# Editing a minibinder against a gammaproteobacterial sulfurtransferase

The target is a sulfurtransferase from Gammaproteobacteria, possibly a single domain of the protein. Its binding site spans helices and loops, with hydrophobic side chains lying among positively charged ones.

Target sequence: MGIEEPRDGGSRRPSTQPSTNTTVIDVDKDGFLRDFRTWSPDAAASIAAMERITLSARHWEVINLVRQYYDDFRVSPPTRVLAKLVAEKLGTDKGRSIYLMQLFTAKYARNVSKIAGLPKPTGCD

Starting binder, 78 residues: GFQDLVDEYYDLADDYAEAANNDNYKKADKLVKKIEKVLLKMIKAPSSKADKKAVEEGKSDPELLKKLNAQMLAEAAQ

Structure prediction before any mutation:
């Protein structure tokens, strides 16, 4: 019995690799989650990556703070409210806009709410 | 004094962030120009070593500040 070489038979079907789209997050045109119940730390990281943000511990303490704020007040904190909240809870230096802009870019209130899986803050279009 | 410039910088950055988050590009553009002037004054001001450290923490390197200001302007233009 001879050994046959492997056939390069027409593979038909391209490998049915499930796309890695399980990391694809269902967001609206502005980048906000369509279904807040689908939020997870992995979703947060994916949303942040769309803004070219890599989440670190310093990002997470702000994100967690804003999620707690939403649990308490049922609104996403606007820019000055977010800065004051961070100053009160995490320290005055972290509540400065320049610090928050380094973490979340110039639109840090919008981006924090987006990453935290919360609605767009009031005052945005 | 130098601390007055630092305080002004922080106040302008707060105003800028609010304008940017509200898509108020006209106000954001004016604020970027004011911030650039304050940062240049801070860089040129006579200072102690502590003052220089504070400027470095505020991204006082002129090239980094230009990059940050350009980034803020680009974000405001969206």
């Amino acid at each position: 019995m001879g050994i046959e070489e492997p056939r390069d038979g027409g593979s038909r079907r391209p490998s049915t690799q499930p796309s890695t789209n399980t990391t694809v997050i269902d967001v609206d045109k502005d980048g906000f989650l369509r279904d807040f119940r689908t939020w997870s730390p992995d979703a947060a990281a994916s949303i942040a990556a769309m803004e070219r943000i890599t989440l670190s511990a310093r990002h997470w303490e702000v994100i967690n703070l804003v999620r707690q704020y939403y649990d308490d007040f049922r609104v996403s904190p606007p820019t000055r409210v977010l800065a004051k909240l961070v100053a009160e809870k995490l320290g005055t230096d972290k509540g400065r806009s320049i610090y928050l802009m380094q973490l979340f870019t110039a639109k840090y209130a919008r981006n924090v709410s987006k990453i935290a899986g919360l609605p767009k803050p009031t005052g945005c279009d | 004094g130098f601390q007055d410039l630092v305080d002004e910088y922080y106040d302008l950055a707060d105003d800028y962030a609010e304008a940017a988050n509200n898509d108020n590009y006209k106000k954001a553009d004016k604020l970027v120009k004011k911030i650039e002037k304050v940062l240049l004054k801070m860089i040129k001001a006579p200072s102690s070593k502590a003052d220089k450290k504070a400027v470095e923490e505020g991204k006082s390197d002129p090239e980094l500040l230009k990059k940050l200001n350009a980034q803020m302007l680009a974000e405001a233009a969206q």

All structures here are computed rather than measured, as is every verdict on whether an edit strengthens, weakens or maintains binding.

The starting binder engages mainly through its first helix. Tyr9, Tyr10, Tyr16, Ala17 and Ala20 cover a target surface that includes Ile98, Met101, Ala106 and Tyr108, while acidic residues pair with the target's Arg80, Lys107 and Arg110. Each mutant is built on the best design so far and compared with it.

## D15R/A17Y

In helix 1, Asp15 forms a salt bridge with target Arg80, and Ala17 rests against target Tyr108. Predicted binding is reduced, and the mutant has no reliable placement. Charge repulsion at position 15 or crowding at 17 could be responsible.

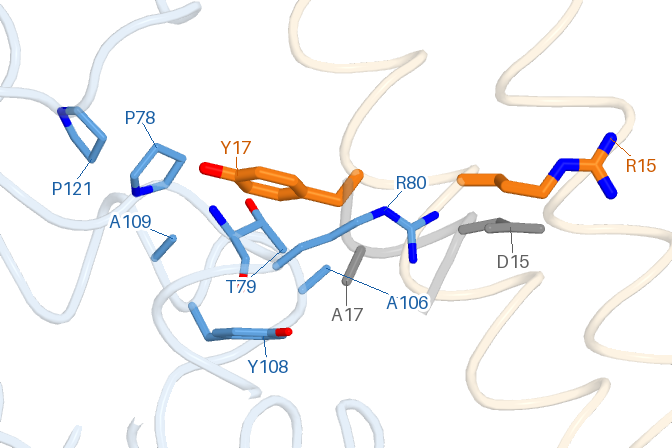
D15R/A17Y is overlaid on the earlier pose near target Arg80 and Tyr108, with old side chains gray, new ones orange and target residues blue. Here and below, any dashes link polar atoms that lie close in one sampled model; only those that persist from model to model count as bonds in the text.

## A17M/E18W/N21D

Alongside Ala17, these edits replace Glu18, which pairs with target Arg80, and Asn21, which hydrogen-bonds to target Thr79 and the backbone of Ala106, Ala109 and Arg110. The mutant comes out behind in the prediction, its docking uncertain. Added bulk and lost polar pairing are both plausible causes.

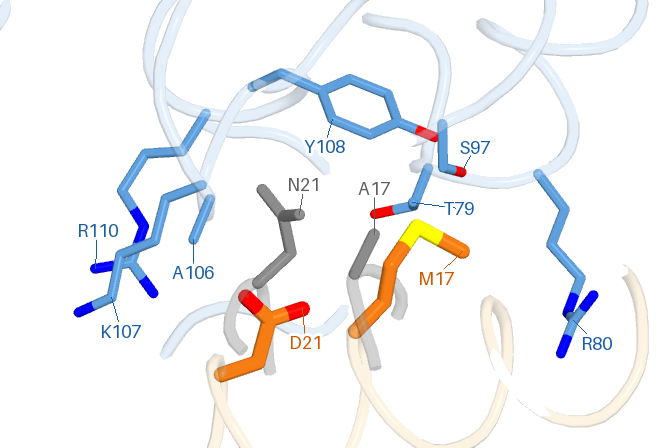
A17M and N21D are superimposed on the earlier pose beside target Thr79, Tyr108 and Arg110.

## K59Q

Binder Lys59, in helix 3, makes no consistent target contact. With glutamine there, the design is less likely to bind, by the model. No dependable complex emerges, and the contacts do not explain why.

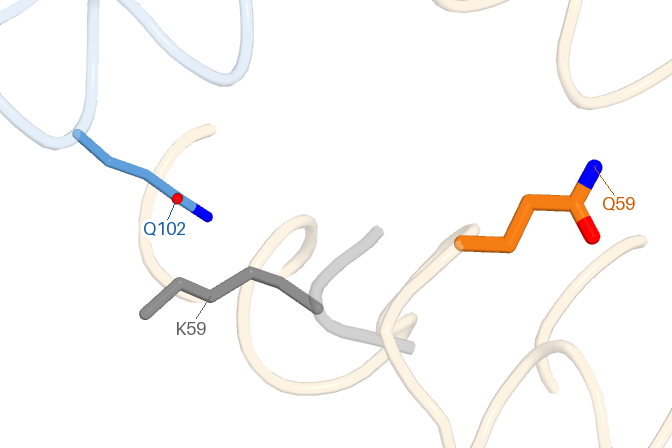
K59Q is overlaid on the earlier pose with target Gln102.

## N22L/L68R

Asn22, ending helix 1, grazes target Gly123 and Cys124; Leu68 in helix 3 has no regular partner. Predicted binding is essentially unchanged, and the edits are dropped. Leu22 brushes target Arg110 and Asp125, Arg68 hydrogen-bonds to target Gln102, and binder Glu75 meets target Thr105. Extra contacts evidently need not bring a gain.

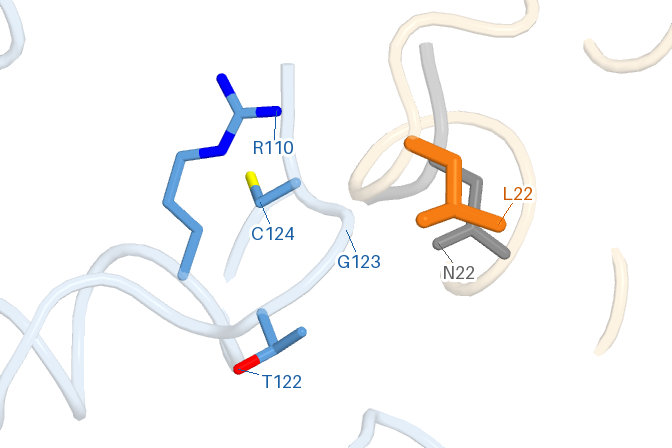
N22L is shown near target Arg110, Gly123 and Cys124.

## Y10E/D14R

In helix 1, Tyr10 lies against target Arg96 and Ile98, and Asp14 hydrogen-bonds to target Ser97. The modelled interface deteriorates, leaving no clear binding arrangement. Glutamate probably covers Ile98 poorly, and arginine brings positive charge to an already basic site.

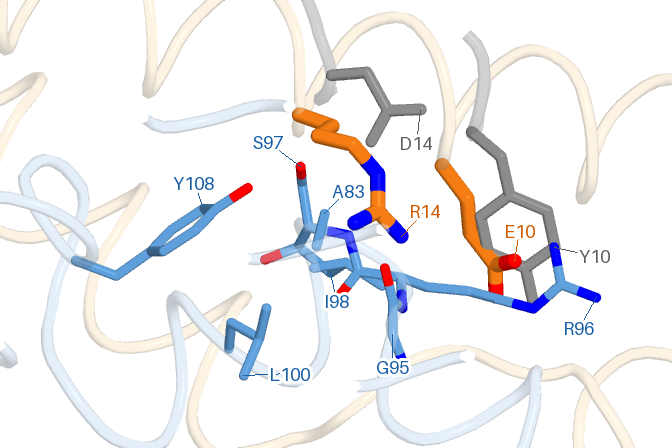
Y10E/D14R is placed on the earlier pose by target Arg96, Ser97 and Ile98.

## A17L/N21D/Y25H

Ala17 faces target Tyr108, Asn21 bonds to target Thr79 and nearby backbone, and Tyr25 in helix 2 skims target Lys107. These edits are predicted to destabilize the complex. The binder's position is unresolved, though leucine may be too large for position 17.

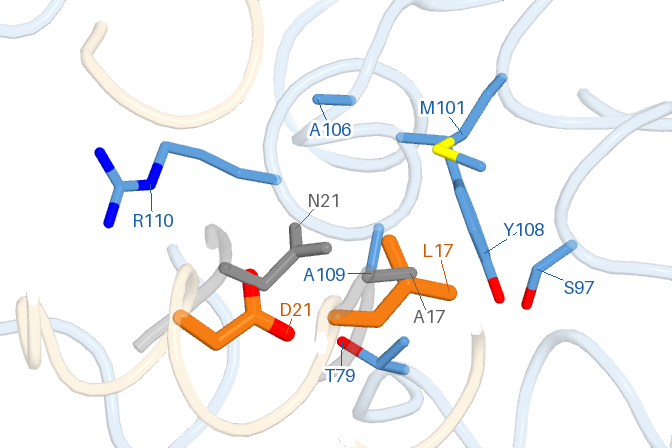
A17L and N21D are overlaid on the earlier pose near target Thr79, Tyr108 and Ala109.

## V38A

Binder Val38 sits in helix 2, without lasting target contact. Predicted binding is greatly improved, and V38A is carried forward.

Ala38 also stays off the target, but helix 3 now engages, with Leu65 against target Ile98 and Leu68 against target Met101. This comes despite binder Tyr9 leaving Ile98, Asn21 losing its bond to target Ala106, and binder Glu75 approaching the like-charged target Glu51. The smaller side chain may let the helices settle differently, presenting the leucines to the hydrophobic patch.

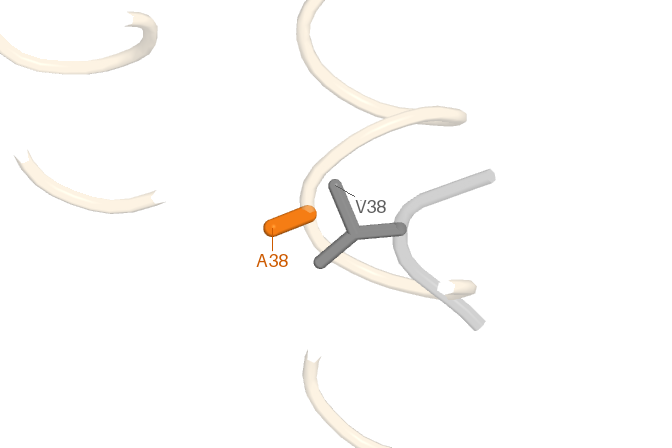
V38A is shown with no target residue close enough to draw.

## A13F/A17N/N21S

In helix 1, Ala13 touches target Ile98, Ala17 touches target Tyr108, and Asn21 bonds to target Thr79, Ala109 and Arg110. The mutant falls far behind in the prediction and lacks a trustworthy placement. Asparagine may fit badly against Tyr108, and serine may be too short to preserve the hydrogen bonds.

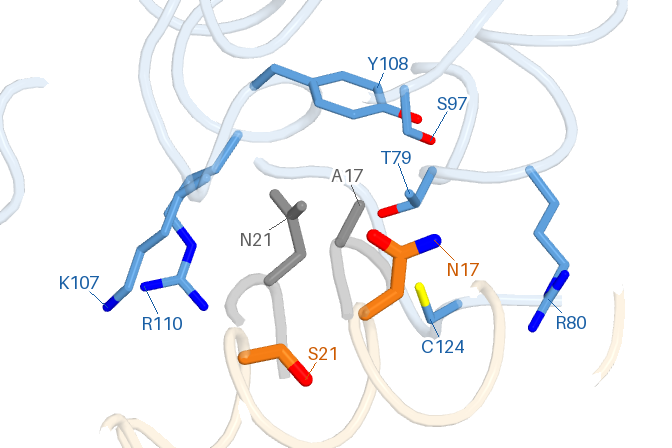
A17N and N21S are superimposed on the earlier pose beside target Thr79, Tyr108 and Arg110.

## A13F/S48T

Ala13, against target Ile98, changes together with Ser48, a binder loop residue outside the interface. The modelled interface improves, and both edits are kept.

Phe13 retains the Ile98 contact, binder Leu64 replaces Leu65 against that same residue, and Thr48 remains unengaged. The aromatic ring plausibly buries Ile98 better, although S48T may contribute. The earlier setback with A13F therefore probably involved its companion edits.

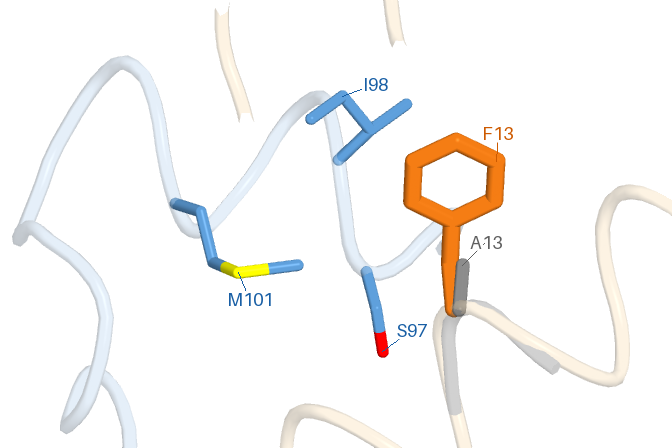
A13F is shown with target Ser97, Ile98 and Met101.

## K27E/L40N

Neither Lys27 nor Leu40, both in binder helix 2, holds a target contact. Predicted binding stays about level, so the edits are set aside. The replacements also lie outside the interface, which may explain the tolerance.

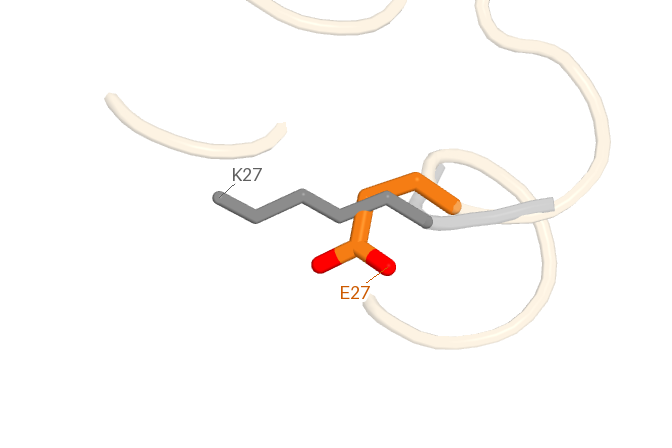
K27E appears with no target residue in drawing range.

## F13M/A20L/L65K

Binder Phe13, Ala20 and Leu65 contact target Ile98, Ala106 and Met101, respectively. By the model, this mutant is far less likely to bind, and it finds no settled orientation. Losing the ring, crowding Ala106 or putting a charge beside Met101 could each disrupt hydrophobic packing.

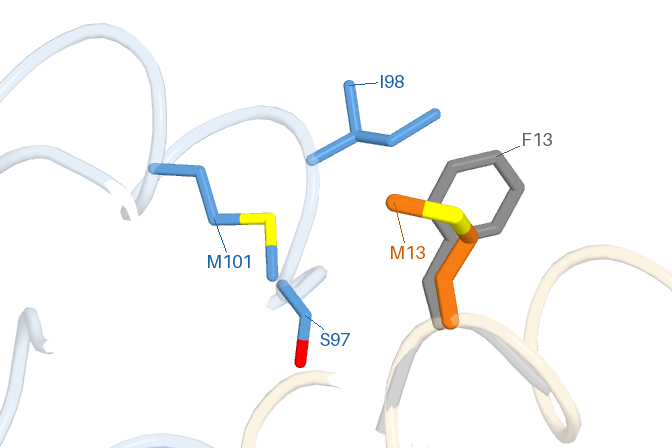
F13M is shown near target Ser97, Ile98 and Met101.

## M72F

Met72 in helix 3 lies along target Ala106 and Lys107. Phenylalanine is predicted to destabilize the complex severely. It contacts target Met101 instead, and binder Tyr25 loses a hydrogen bond to Lys107. Flexible methionine seems to follow this target loop in a way that a rigid ring cannot.

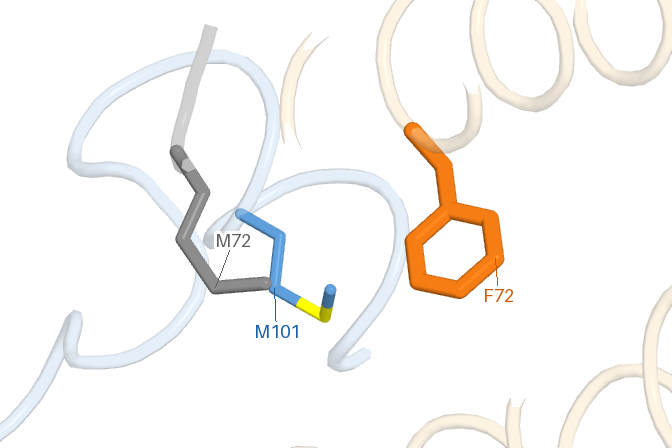
M72F is shown near target Met101, with the old binder overlaid on the new pose.

## D14M/A20G/M72Q

Binder Asp14 bonds to target Ser97, while Ala20 and Met72 both touch target Ala106. Predicted binding drops sharply, with no credible docking. The edits remove a carboxylate and reduce nonpolar surface, and glycine may also loosen helix 1; their effects cannot be separated.

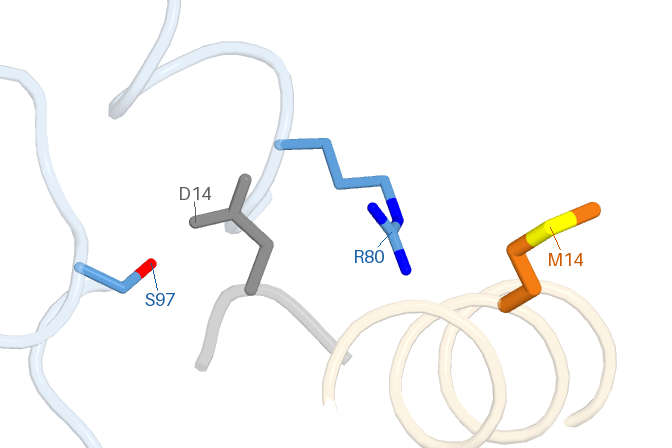
D14M is placed on the earlier pose by target Arg80 and Ser97.

## Y25N/L64T/L68I

Binder Tyr25 hydrogen-bonds to target Lys107. Leu64 contacts target Ile98 and Gln102, and Leu68 contacts target Met101 and Thr105. The modelled interface deteriorates markedly.

Asn25 disengages, Thr64 only grazes Gln102, and Ile68 shifts to Ile98 and Gln102. Binder Asp61 and Leu65 lose their hold on Ile98 and Met101, respectively. Threonine and isoleucine branch near the backbone and may unsettle helix 3, while asparagine lacks tyrosine's reach.

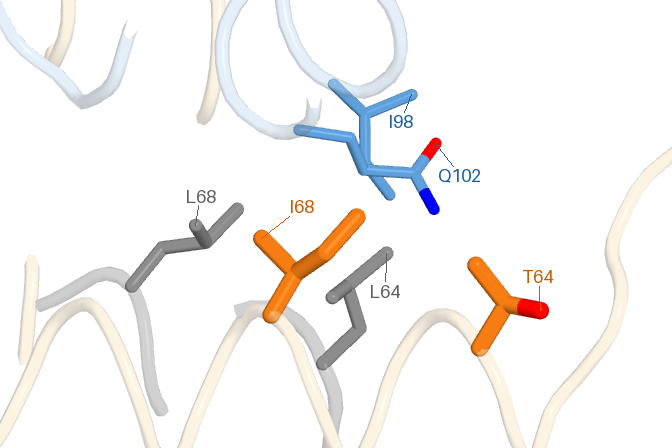
L64T and L68I appear near target Ile98 and Gln102, with the old binder overlaid on the new pose.

## K52L/N69H

Binder Lys52 and Asn69, in helix 3, have no persistent target partners. The mutant comes out far behind in the prediction. Neither replacement engages, yet binder Asn21, Asp61 and Leu65 lose packing against target Ala109, Ile98 and Met101, respectively. Binder Tyr10 regains Ile98, and Asn21 its bond to target Ala106. The effect appears indirect, and its cause is unclear.

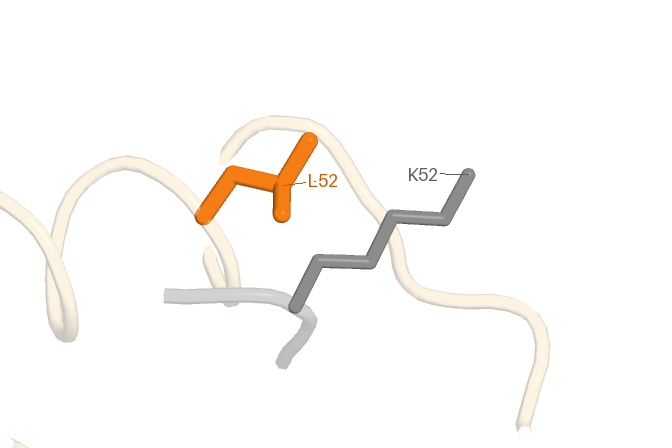
K52L is shown with no target residue near enough to include.

## S47G/D61E/N69H

Binder Asp61 in helix 3 touches target Ile98, whereas Asn69 and loop residue Ser47 are off the interface. The combination is predicted to stabilize the complex and is carried forward.

Glu61 still meets Ile98, and Gly47 and His69 gain no partners. Glutamate's extra methylene might fit better, or glycine might relax the loop, but the contacts do not settle it. N69H has now accompanied both a loss and a gain.

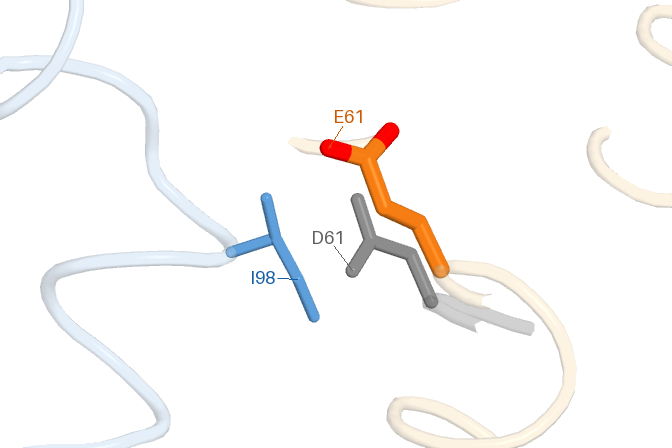
D61E is shown beside target Ile98.

## D11Q/D14Y/N21D

In helix 1, Asp11 pairs with target Arg80, Asp14 bonds to target Ser97, and Asn21 engages target Ala109 and Arg110. Predicted binding is reduced.

Gln11 barely reaches Arg80. Tyr14 lies against target Ala83 and Ser97 and bonds to the Gly95 backbone, while target Arg96 loses its hydrogen bond to binder Tyr10 and pairs with Glu61. Asp21 remains well connected to target Thr79, Lys107, Ala109 and Arg110, so losing the acids at 11 and 14 may be the greater cost.

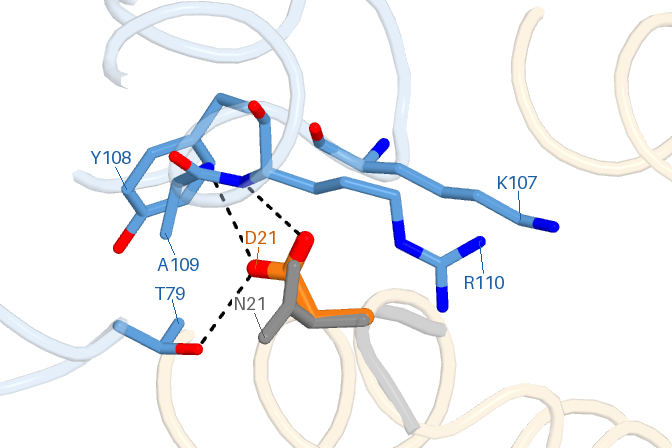
N21D is shown among target Thr79, Lys107, Ala109 and Arg110.

## D14N/A17K

Binder Asp14 bonds to target Ser97, and Ala17 sits against target Tyr108. The model makes binding much less likely. Asn14 disengages, while Lys17 contacts target Thr79 and Met101 and hydrogen-bonds to Ser97 and Tyr108. Despite further new contacts elsewhere, binder Tyr10 and Phe13 separate from target Arg96 and Ile98. The long lysine may lever that end of helix 1 away, with the lost aspartate bond adding to the damage.

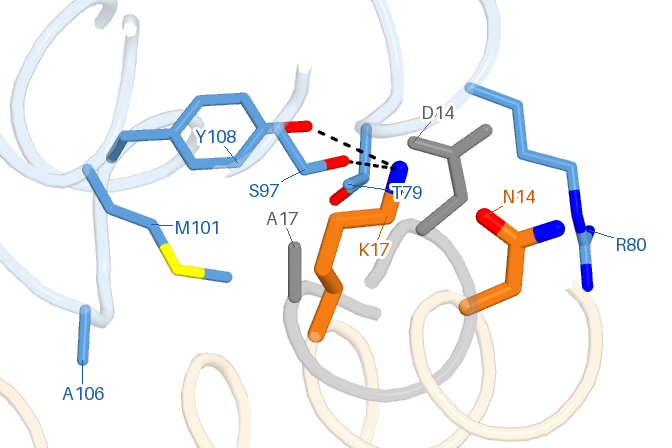
D14N/A17K is shown with target Thr79, Ser97, Met101 and Tyr108.

## V38A/A13F/S48T/S47G/D61E/N69H

The best design overall combines these edits. Its predicted binding is far better than the starting design's, and its interface is modelled with confidence.

Final sequence: GFQDLVDEYYDLFDDYAEAANNDNYKKADKLVKKIEKALLKMIKAPGTKADKKAVEEGKSEPELLKKLHAQMLAEAAQ

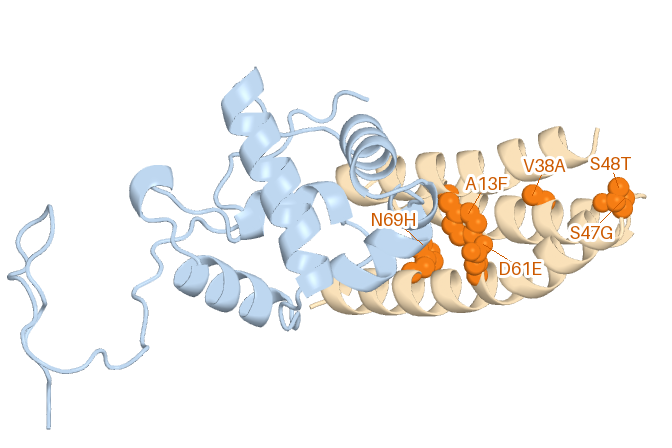
The final complex shows the target in pale blue and the binder in pale orange, with side chains changed from the start as orange spheres.

## What this target wants from a binder

The predictions favor an acidic first helix facing the basic site. Binder Asp11, Asp15 and Glu18 pair with target Arg80, Asp14 bonds to target Ser97, and Asp23 in the following loop pairs with target Lys107 and Arg110. Binder Tyr10, Asn21 and Tyr25 add hydrogen bonds to target Arg96, the Arg110 backbone and Lys107, respectively.

They also favor nonpolar cover from helices 1 and 3: Phe13 on target Ile98, with Glu61 alongside; Tyr16, Leu65 and Leu68 on target Met101; and flexible Met72 along target Ala106 and Lys107. Alanine appears to suit positions 17 and 20, facing target Tyr108 and Ala106. Every mutant replacing either fared worse, though always with other edits present. Away from the interface, single edits favor alanine over valine at binder position 38 and lysine over glutamine at 59.

The predictions argue against phenylalanine at 72 and, less directly, against larger residues at 17 or 20, removing helix 1's acids, or making helix 3's Leu64 or Leu65 polar.